Fitting a Minibinder to a Bacterial YCII-Related Protein

A surface made largely of prolines, methionines, phenylalanines and small residues offers a binder few charges to pair with. Recognition must rely mainly on matching shapes and burying nonpolar groups, without stranding polar ones away from water. Such is the problem at this site on a bacterial YCII-related domain-containing protein, where a loop, a helix and part of a strand lie together. All structures and outcomes here come from computation, and none from experiment.

The target sequence is: MSVYLYRLIPPRPDFPAGMTPAEGAAMQSHFAYWTGQMNRGSVIVYGPVPDPKGTWGIAVLTVGDEAQARTICAGDPAVTANAGFSFELIAMPHAIVRGDTANAS

The starting binder, 65 residues long, is: EIRFSSLSRKDRSEIIYFLLMPPDPGEYFGERNPEAIRIYLQAKRKLRENGITDPSEILEAVKKF

This is the structural model for those sequences.
């Protein structure tokens, strides 16, 4: 298993202020999508990061390889909605993960 | 009584994000402003009671708290 950092970048730094219907629908689907990935065991953690410069989204993936990671990230409804969201994906080859998670039981 | 509009931008944004999440989004992490948690839980209950799932309606409803 390999570890990848996914960073979702909203259309503007003050998001969700002024959220349009399209943006709200994209975010709702986005949360459902990553909850599904977490339930499948592909994600260690996901959620919003309240950065003072602008909130952004994180997911940390545990998957077989980069192709799998890219397929999962490219399928994010926030990205496919074409609502101004973008993402970064960065390998974490030296990640240290707690061995005693609820998913390991 | 502290209202949604009196919360920081950070707290207001977090409430909106959590209201857009599906039920049972996993474990909660970190410490939170107790007033923000109260407003979130009250809004979530009201949305469920009224069957509100549309993001625009969610945003308008939360402003009433």
């Amino acid at each position: 298993m390999s570890v990848y950092l996914y960073r979702l970048i909203p259309p503007r730094p003050d998001f969700p202020a002024g959220m349009t219907p399209a943006e709200g629908a994209a975010m709702q689907s986005h949360f459902a999508y990553w909850t599904g990935q977490m339930n499948r065991g592909s994600v260690i953690v996901y959620g919003p990061v309240p950065d003072p410069k602008g909130t952004w989204g994180i997911a940390v993936l545990t998957v077989g390889d980069e192709a799998q990671a890219r397929t999962i990230c490219a399928g994010d409804p926030a990205v496919t909605a074409n609502a101004g969201f973008s993402f970064e994906l960065i390998a974490m080859p030296h990640a240290i993960v707690r061995g005693d998670t609820a998913n390991a039981s | 009584e502290i209202r949604f509009s009196s919360l920081s931008r950070k707290d207001r944004s977090e409430i909106i994000y959590f209201l857009l999440m599906p039920p049972d989004p996993g474990e909660y992490f970190g410490e939170r402003n107790p007033e923000a948690i109260r407003i979130y839980l009250q809004a979530k209950r009201k949305l469920r009671e009224n069957g509100i799932t549309d993001p625009s309606e969610i945003l308008e409803a939360v402003k009433k708290f």

Initially, the binder's first helix lays S13 and I16 against target P16, while Y17, L20 and M21 cover a nonpolar patch that includes target M19, M27, F31 and P48. Binder P22, in the following loop, meets target F31, A32 and T35. Binder P55, in the fourth helix, rests on target G24 and Q28, and the backbone of binder T53 hydrogen-bonds to that glutamine. Each candidate carries replacements in the binder and is compared with the template, the best design up to that point.

The first candidate, R9Q+I16M+P22G, is predicted to bind worse, and it cannot be placed reliably on the target. In the template, I16 meets target P16, P22 lies against the target helix, and R9 only grazes target D14 and P52. Glycine removes a ring that both supplies surface and stiffens the loop, a plausible cost, although the three replacements cannot be separated.

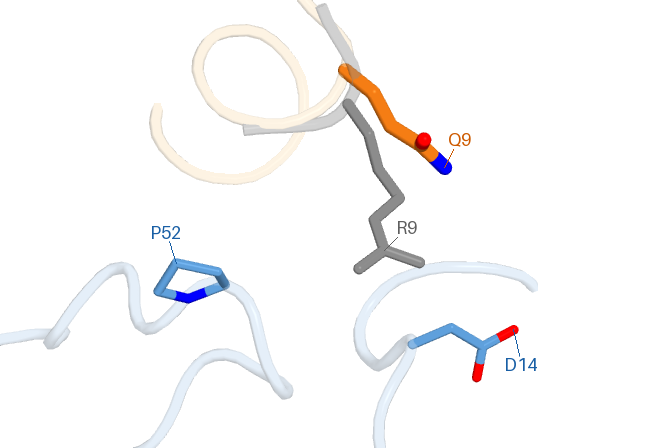
R9Q near target D14 and P52, with the variant laid onto the earlier pose, the old side chain gray, the new one orange and target residues blue. Dashes in these pictures mark polar contacts in a single prediction; a bond that most other predictions lack is treated as absent in the text.

R9K+M21V is predicted to be neutral. The shorter valine keeps target F31 but trades P48 for M27, and K9 finds no lasting partner. The binder shifts, losing contacts with target P50 and P16 while S13 reaches target A17 and the L20 backbone hydrogen-bonds to target Q28. Gains and losses apparently cancel, and the template stays.

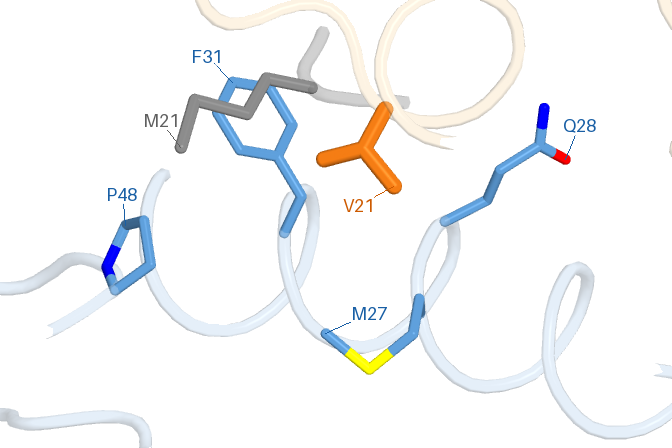
M21V with target M27, Q28, F31 and P48.

K10R+L20I+M21V is predicted to boost binding. The binder again shifts, with V21 on target M27 and F31, and R10 lacks the contact K10 made with target P50. Where leucine met target M19 and F31, I20 meets M19, G24 and Q28, its backbone hydrogen-bonding to the last. Branched isoleucine may suit the space left by the target's glycine, though that bond also formed with leucine. This candidate becomes the template.

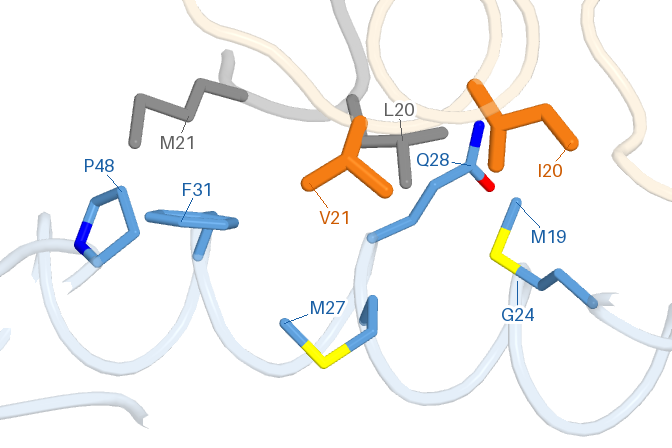
L20I and M21V among target M19, G24, M27, Q28, F31 and P48.

With S13R+P55H+L59F, predicted affinity is much lower, and no dependable arrangement emerges. In the template, S13 adjoins target P16 and A17, P55 sits on target G24, A25 and Q28, and L59 meets target T20 and P21. All three replacements add bulk where the chains already touch, so crowding is a reasonable inference.

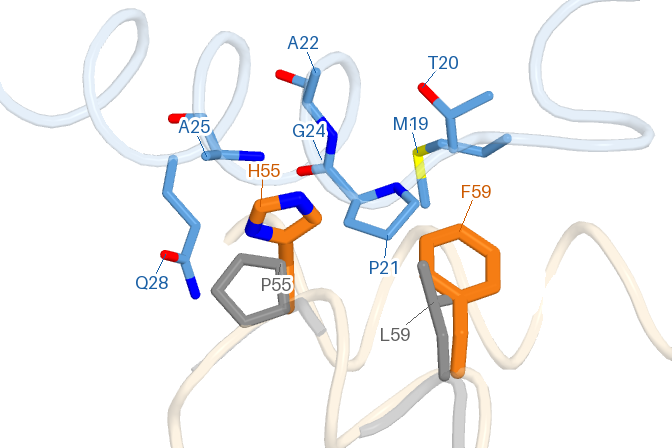
P55H and L59F, laid onto the earlier pose, near target T20, P21, G24, A25 and Q28.

R9K+P23I+P55D is predicted to be strongly deleterious, leaving the binder's position uncertain. Binder P23 had touched target F31, whereas R9 was marginal and lysine was tolerated there before. Aspartate at 55 is a natural suspect, since it would bring a charge against target G24 and A25, which cannot neutralize it.

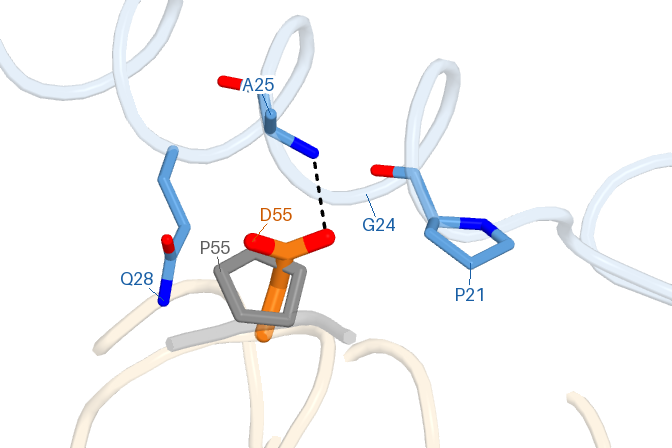
P55D beside target P21, G24, A25 and Q28.

Y17W+P55H is also predicted to bind far worse, with no trustworthy model of the complex. Binder Y17 normally nestles among target F15, P16, M19 and M27, and the larger indole may not fit there. Histidine at 55 appeared in an earlier large loss, however, so tryptophan need not be responsible.

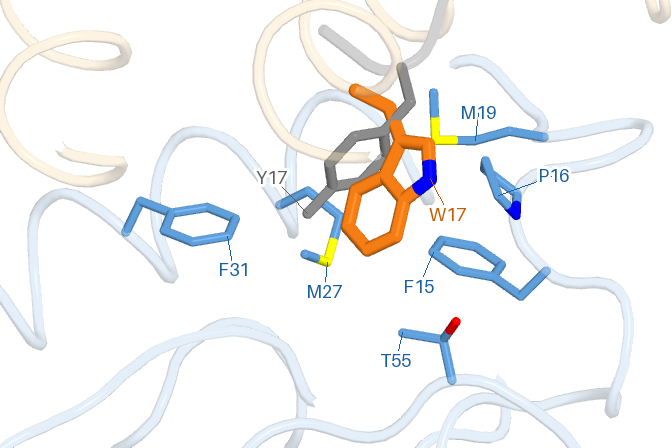
Y17W among target F15, P16, M19, M27 and F31.

V21A+P22K is inferior by the score. Alanine still reaches target M27 and F31, but with less nonpolar surface. Lysine exchanges proline's faint contact with target F31 for an equally faint one with Q28, and the side chain of binder I20 loses target Q28. Looser packing or a more flexible loop could explain the decline.

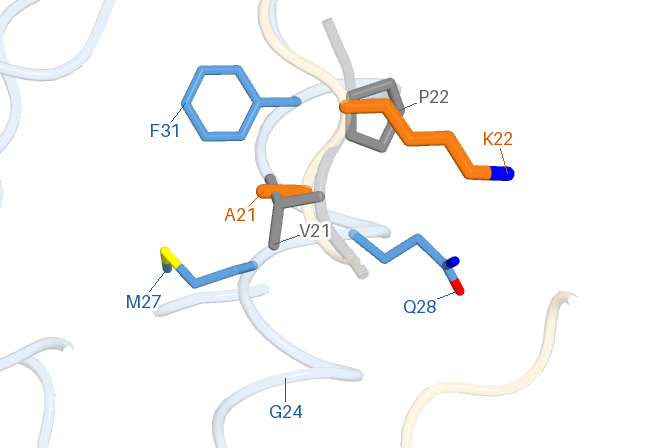
V21A and P22K near target G24, M27, Q28 and F31.

P23I+Y28E+S56A is predicted to be beneficial and becomes the template. Proline at 23 touched only target F31, whereas isoleucine also reaches P48, extending the nonpolar coverage. Binder A56 retains serine's contact with target P21 without a hydroxyl to accommodate, and binder E28 gives up a marginal approach to target P50. Binder Y17 loses target M19. The credit cannot be divided, but the result strengthens the suspicion that P55D spoiled the earlier candidate containing P23I.

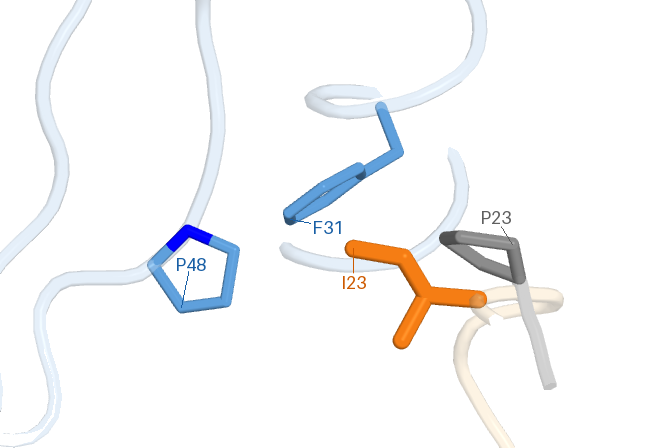
P23I with target F31 and P48.

For S13K+V21W, predicted affinity falls sharply, and the binder finds no convincing placement. Valine already fits against target M27 and F31, so a rigid double ring may push the helices apart. Lysine, meanwhile, puts a long charged chain where serine lay close to target P16 and A17.

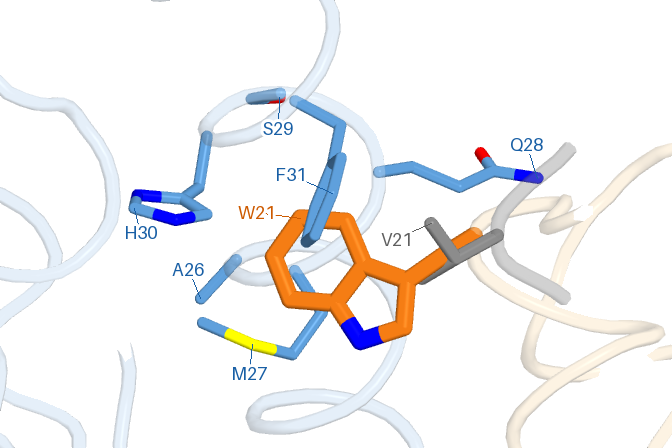
V21W, laid onto the earlier pose, beside target M27, Q28, H30 and F31.

S13G+E14L is predicted to bind far better. Glycine only skims target P16 and A17, but leucine settles on P16, which glutamate had scarcely reached. Binder R9 gains target A17 and Y17 regains target M19, although V21 loses target M27. Removing the serine side chain may let the target loop approach, while leucine offers the proline ring a more compatible partner than a carboxylate. Both replacements enter the template.

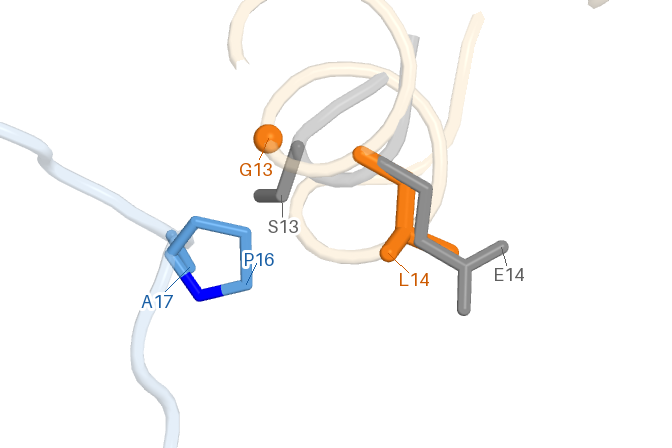
S13G and E14L beside target P16 and A17.

R9Y+I20A+L59V is predicted to diminish binding greatly, and its modelled placement is unreliable. Tyrosine cannot keep the salt bridge that R9 now forms with target D14. Alanine shortens the side chain lying on target M19 and G24, and valine shortens the one on target P21. Weakening three separate contacts may be too much.

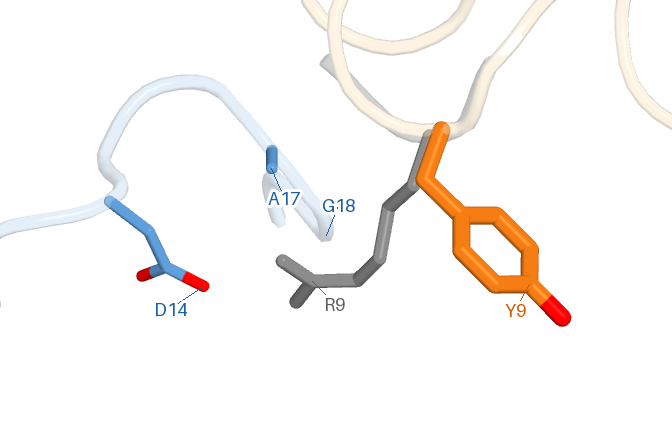
R9Y, laid onto the earlier pose, near target D14, A17 and G18.

P22A+I23T+A56K is predicted to bind worse. The smaller, more polar T23 loses isoleucine's contact with target P48 and only brushes F31, while A22 has no persistent partner. Binder K56 meets target P21 more fully, Y17 gains target P48 and V21 regains target M27, but these additions evidently do not compensate. Lost nonpolar surface in the binder's loop is one likely cause.

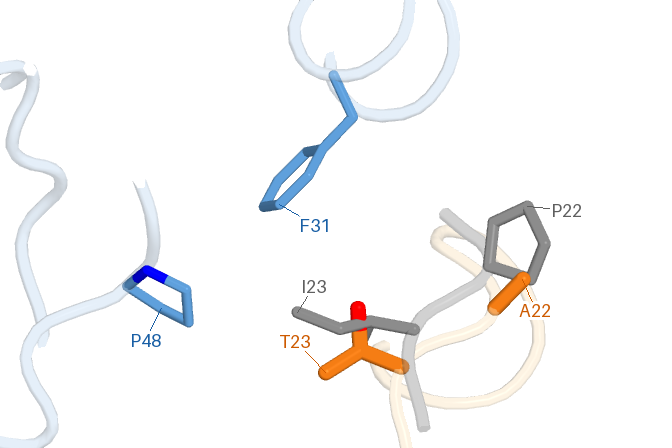
I23T and P22A near target F31 and P48.

G13W+A56Y+L59W is far inferior by the score and yields no credible complex. Binder G13 lies beside target P16 and A17, while A56 and L59 adjoin target P21. Three large rings probably overfill these spaces, despite being hydrophobic enough for the neighborhood.

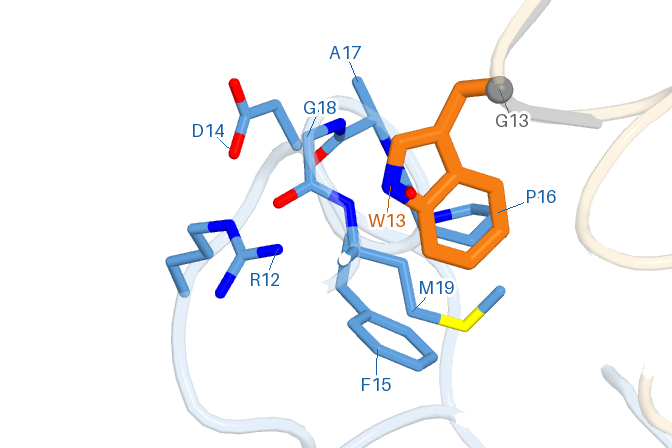
G13W, laid onto the earlier pose, by target D14, F15, P16, A17, G18 and M19.

I20V+V21L+L59F is predicted to be strongly deleterious. Valine at 20 keeps the backbone hydrogen bond to target Q28 but loses the side-chain contacts with M19 and G24. Binder L21 spreads from target F31 onto M27 and Q28, and F59 spreads from target P21 onto M19 and T20. Touching more residues is no guarantee of a good fit: the larger groups may prop the interface open while valine leaves a gap.

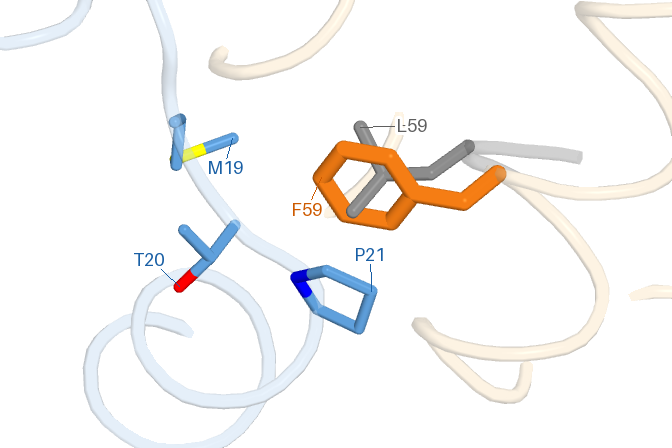
L59F against target M19, T20 and P21.

Predicted affinity is lower for I23F+P55L. Phenylalanine adds target F31 to the P48 contact, and leucine keeps target G24 and A25 while exchanging Q28 for P21. Despite some gains nearby, binder Y17 loses target M19 and M27, and the I20 backbone no longer hydrogen-bonds to target Q28. Bulk at the edges seems to disturb the center.

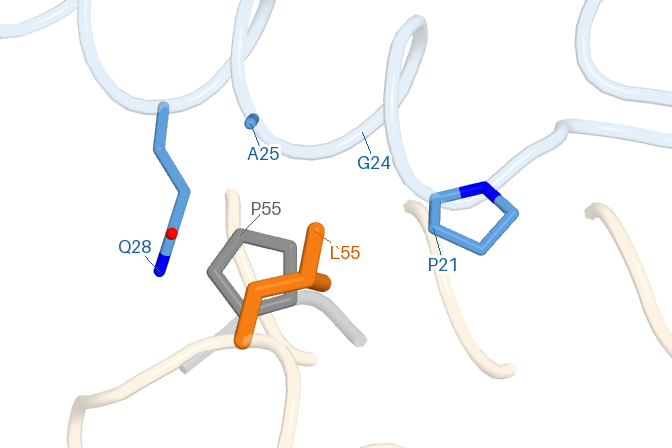
L55 from the P55L replacement, beside target P21, G24, A25 and Q28.

I23W+L59W is predicted to diminish binding severely. Binder W23 covers target F31 and P48, and W59 extends beyond target P21 to M19 and T20. Once more, Y17 loses target M27 and the hydrogen bond from I20 disappears. Both candidates with an aromatic residue at 23 show this pattern, suggesting that a ring there displaces the first helix.

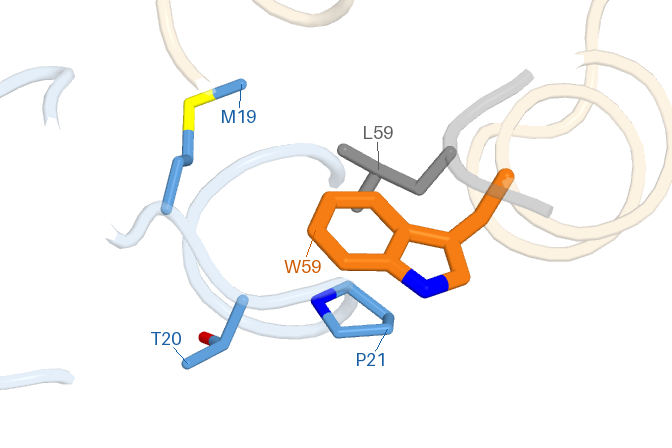
L59W against target M19, T20 and P21.

R9K+I16A is superior by the score and becomes the template. Lysine retains target A17 but loses arginine's salt bridge to D14, and alanine, like isoleucine before it, just grazes target M19. The contacts do not explain the gain. Alanine's preference for helices might contribute, and the salt bridge appears dispensable.

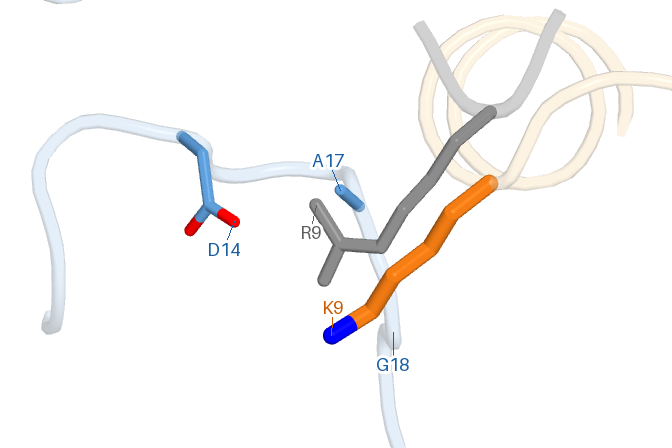
R9K near target D14, A17 and G18.

Y17K+I20A is predicted to bind much worse, with no well-defined position on the target. Binder Y17 now spans target F15, P16, M19, M27 and F31, and lysine would replace its broad ring with a narrow, charged chain. Alanine also removes most of the side chain covering target G24. Together they probably hollow out the interface.

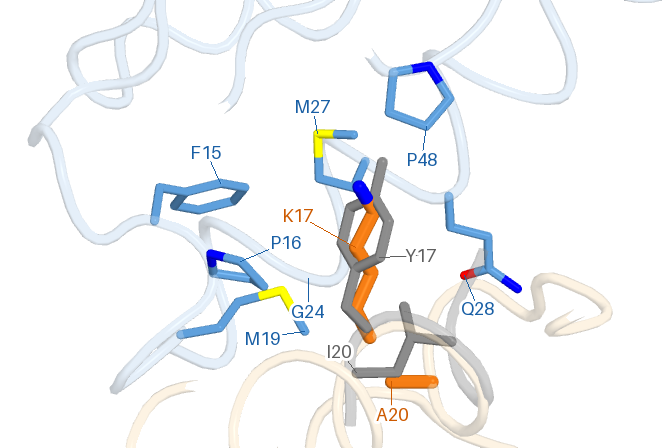
Y17K and I20A among target F15, P16, M19, G24, M27 and Q28.

G13S+P55A is predicted to be strongly deleterious. Serine meets target A17 and hydrogen-bonds to the backbone of G18, but binder K9 loses target A17. Alanine stays on target G24 and A25, replacing proline's packing against Q28 with a backbone hydrogen bond. New hydrogen bonds must repay the cost of leaving water, and these may not offset the loss of glycine's close approach or proline's rigid shape.

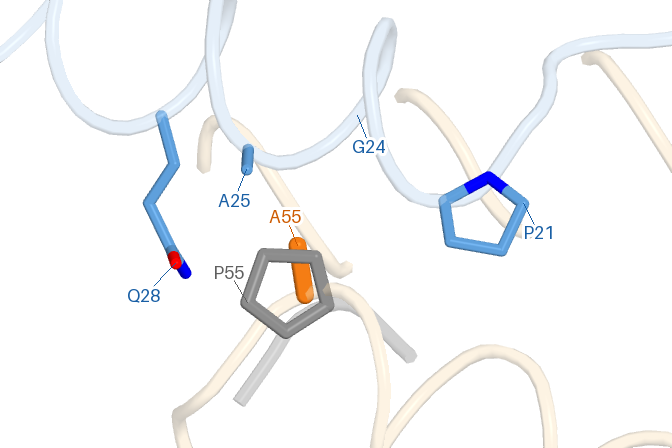
P55A beside target P21, G24, A25 and Q28.

The best design overall is therefore the template produced by R9K+I16A. It carries R9K+K10R+S13G+E14L+I16A+L20I+M21V+P23I+Y28E+S56A relative to the start, is predicted to bind far better, and has a confidently modelled interface.

Its sequence is: EIRFSSLSKRDRGLIAYFLIVPIDPGEEFGERNPEAIRIYLQAKRKLRENGITDPAEILEAVKKF

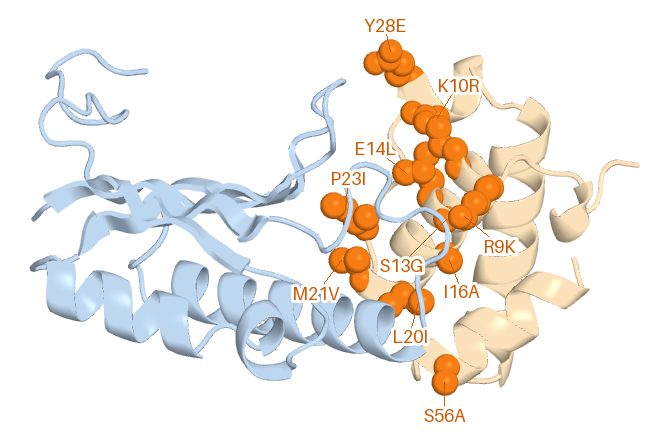
The whole final complex, with the target pale blue, the binder pale orange and side chains that differ from the start as orange spheres.

For this target, the predictions favor a close, mostly nonpolar fit centered on binder Y17, whose ring lies among target F15, P16, M19, M27 and F31. Around it they favor medium aliphatic side chains: L14 on target P16, I20 on target G24, V21 on target F31, I23 on target P48 and L59 on target P21. They favor glycine at binder position 13, alanine at 16 and 56, and proline at 55, where every substitute occurs in a candidate predicted to bind worse. The backbones of binder I20 and T53 supply hydrogen bonds to target Q28, while K9 lies on target A17 without needing a salt bridge.

The predictions disfavor large rings at binder positions 13, 21, 23 and 59, charges at 13, 17 and 55, and side chains smaller than isoleucine at 20. Because replacements were always made in groups, these preferences are inferences from recurring patterns. Their common theme is that side chains sized to the available space fare better in the models than those that merely touch more of the target.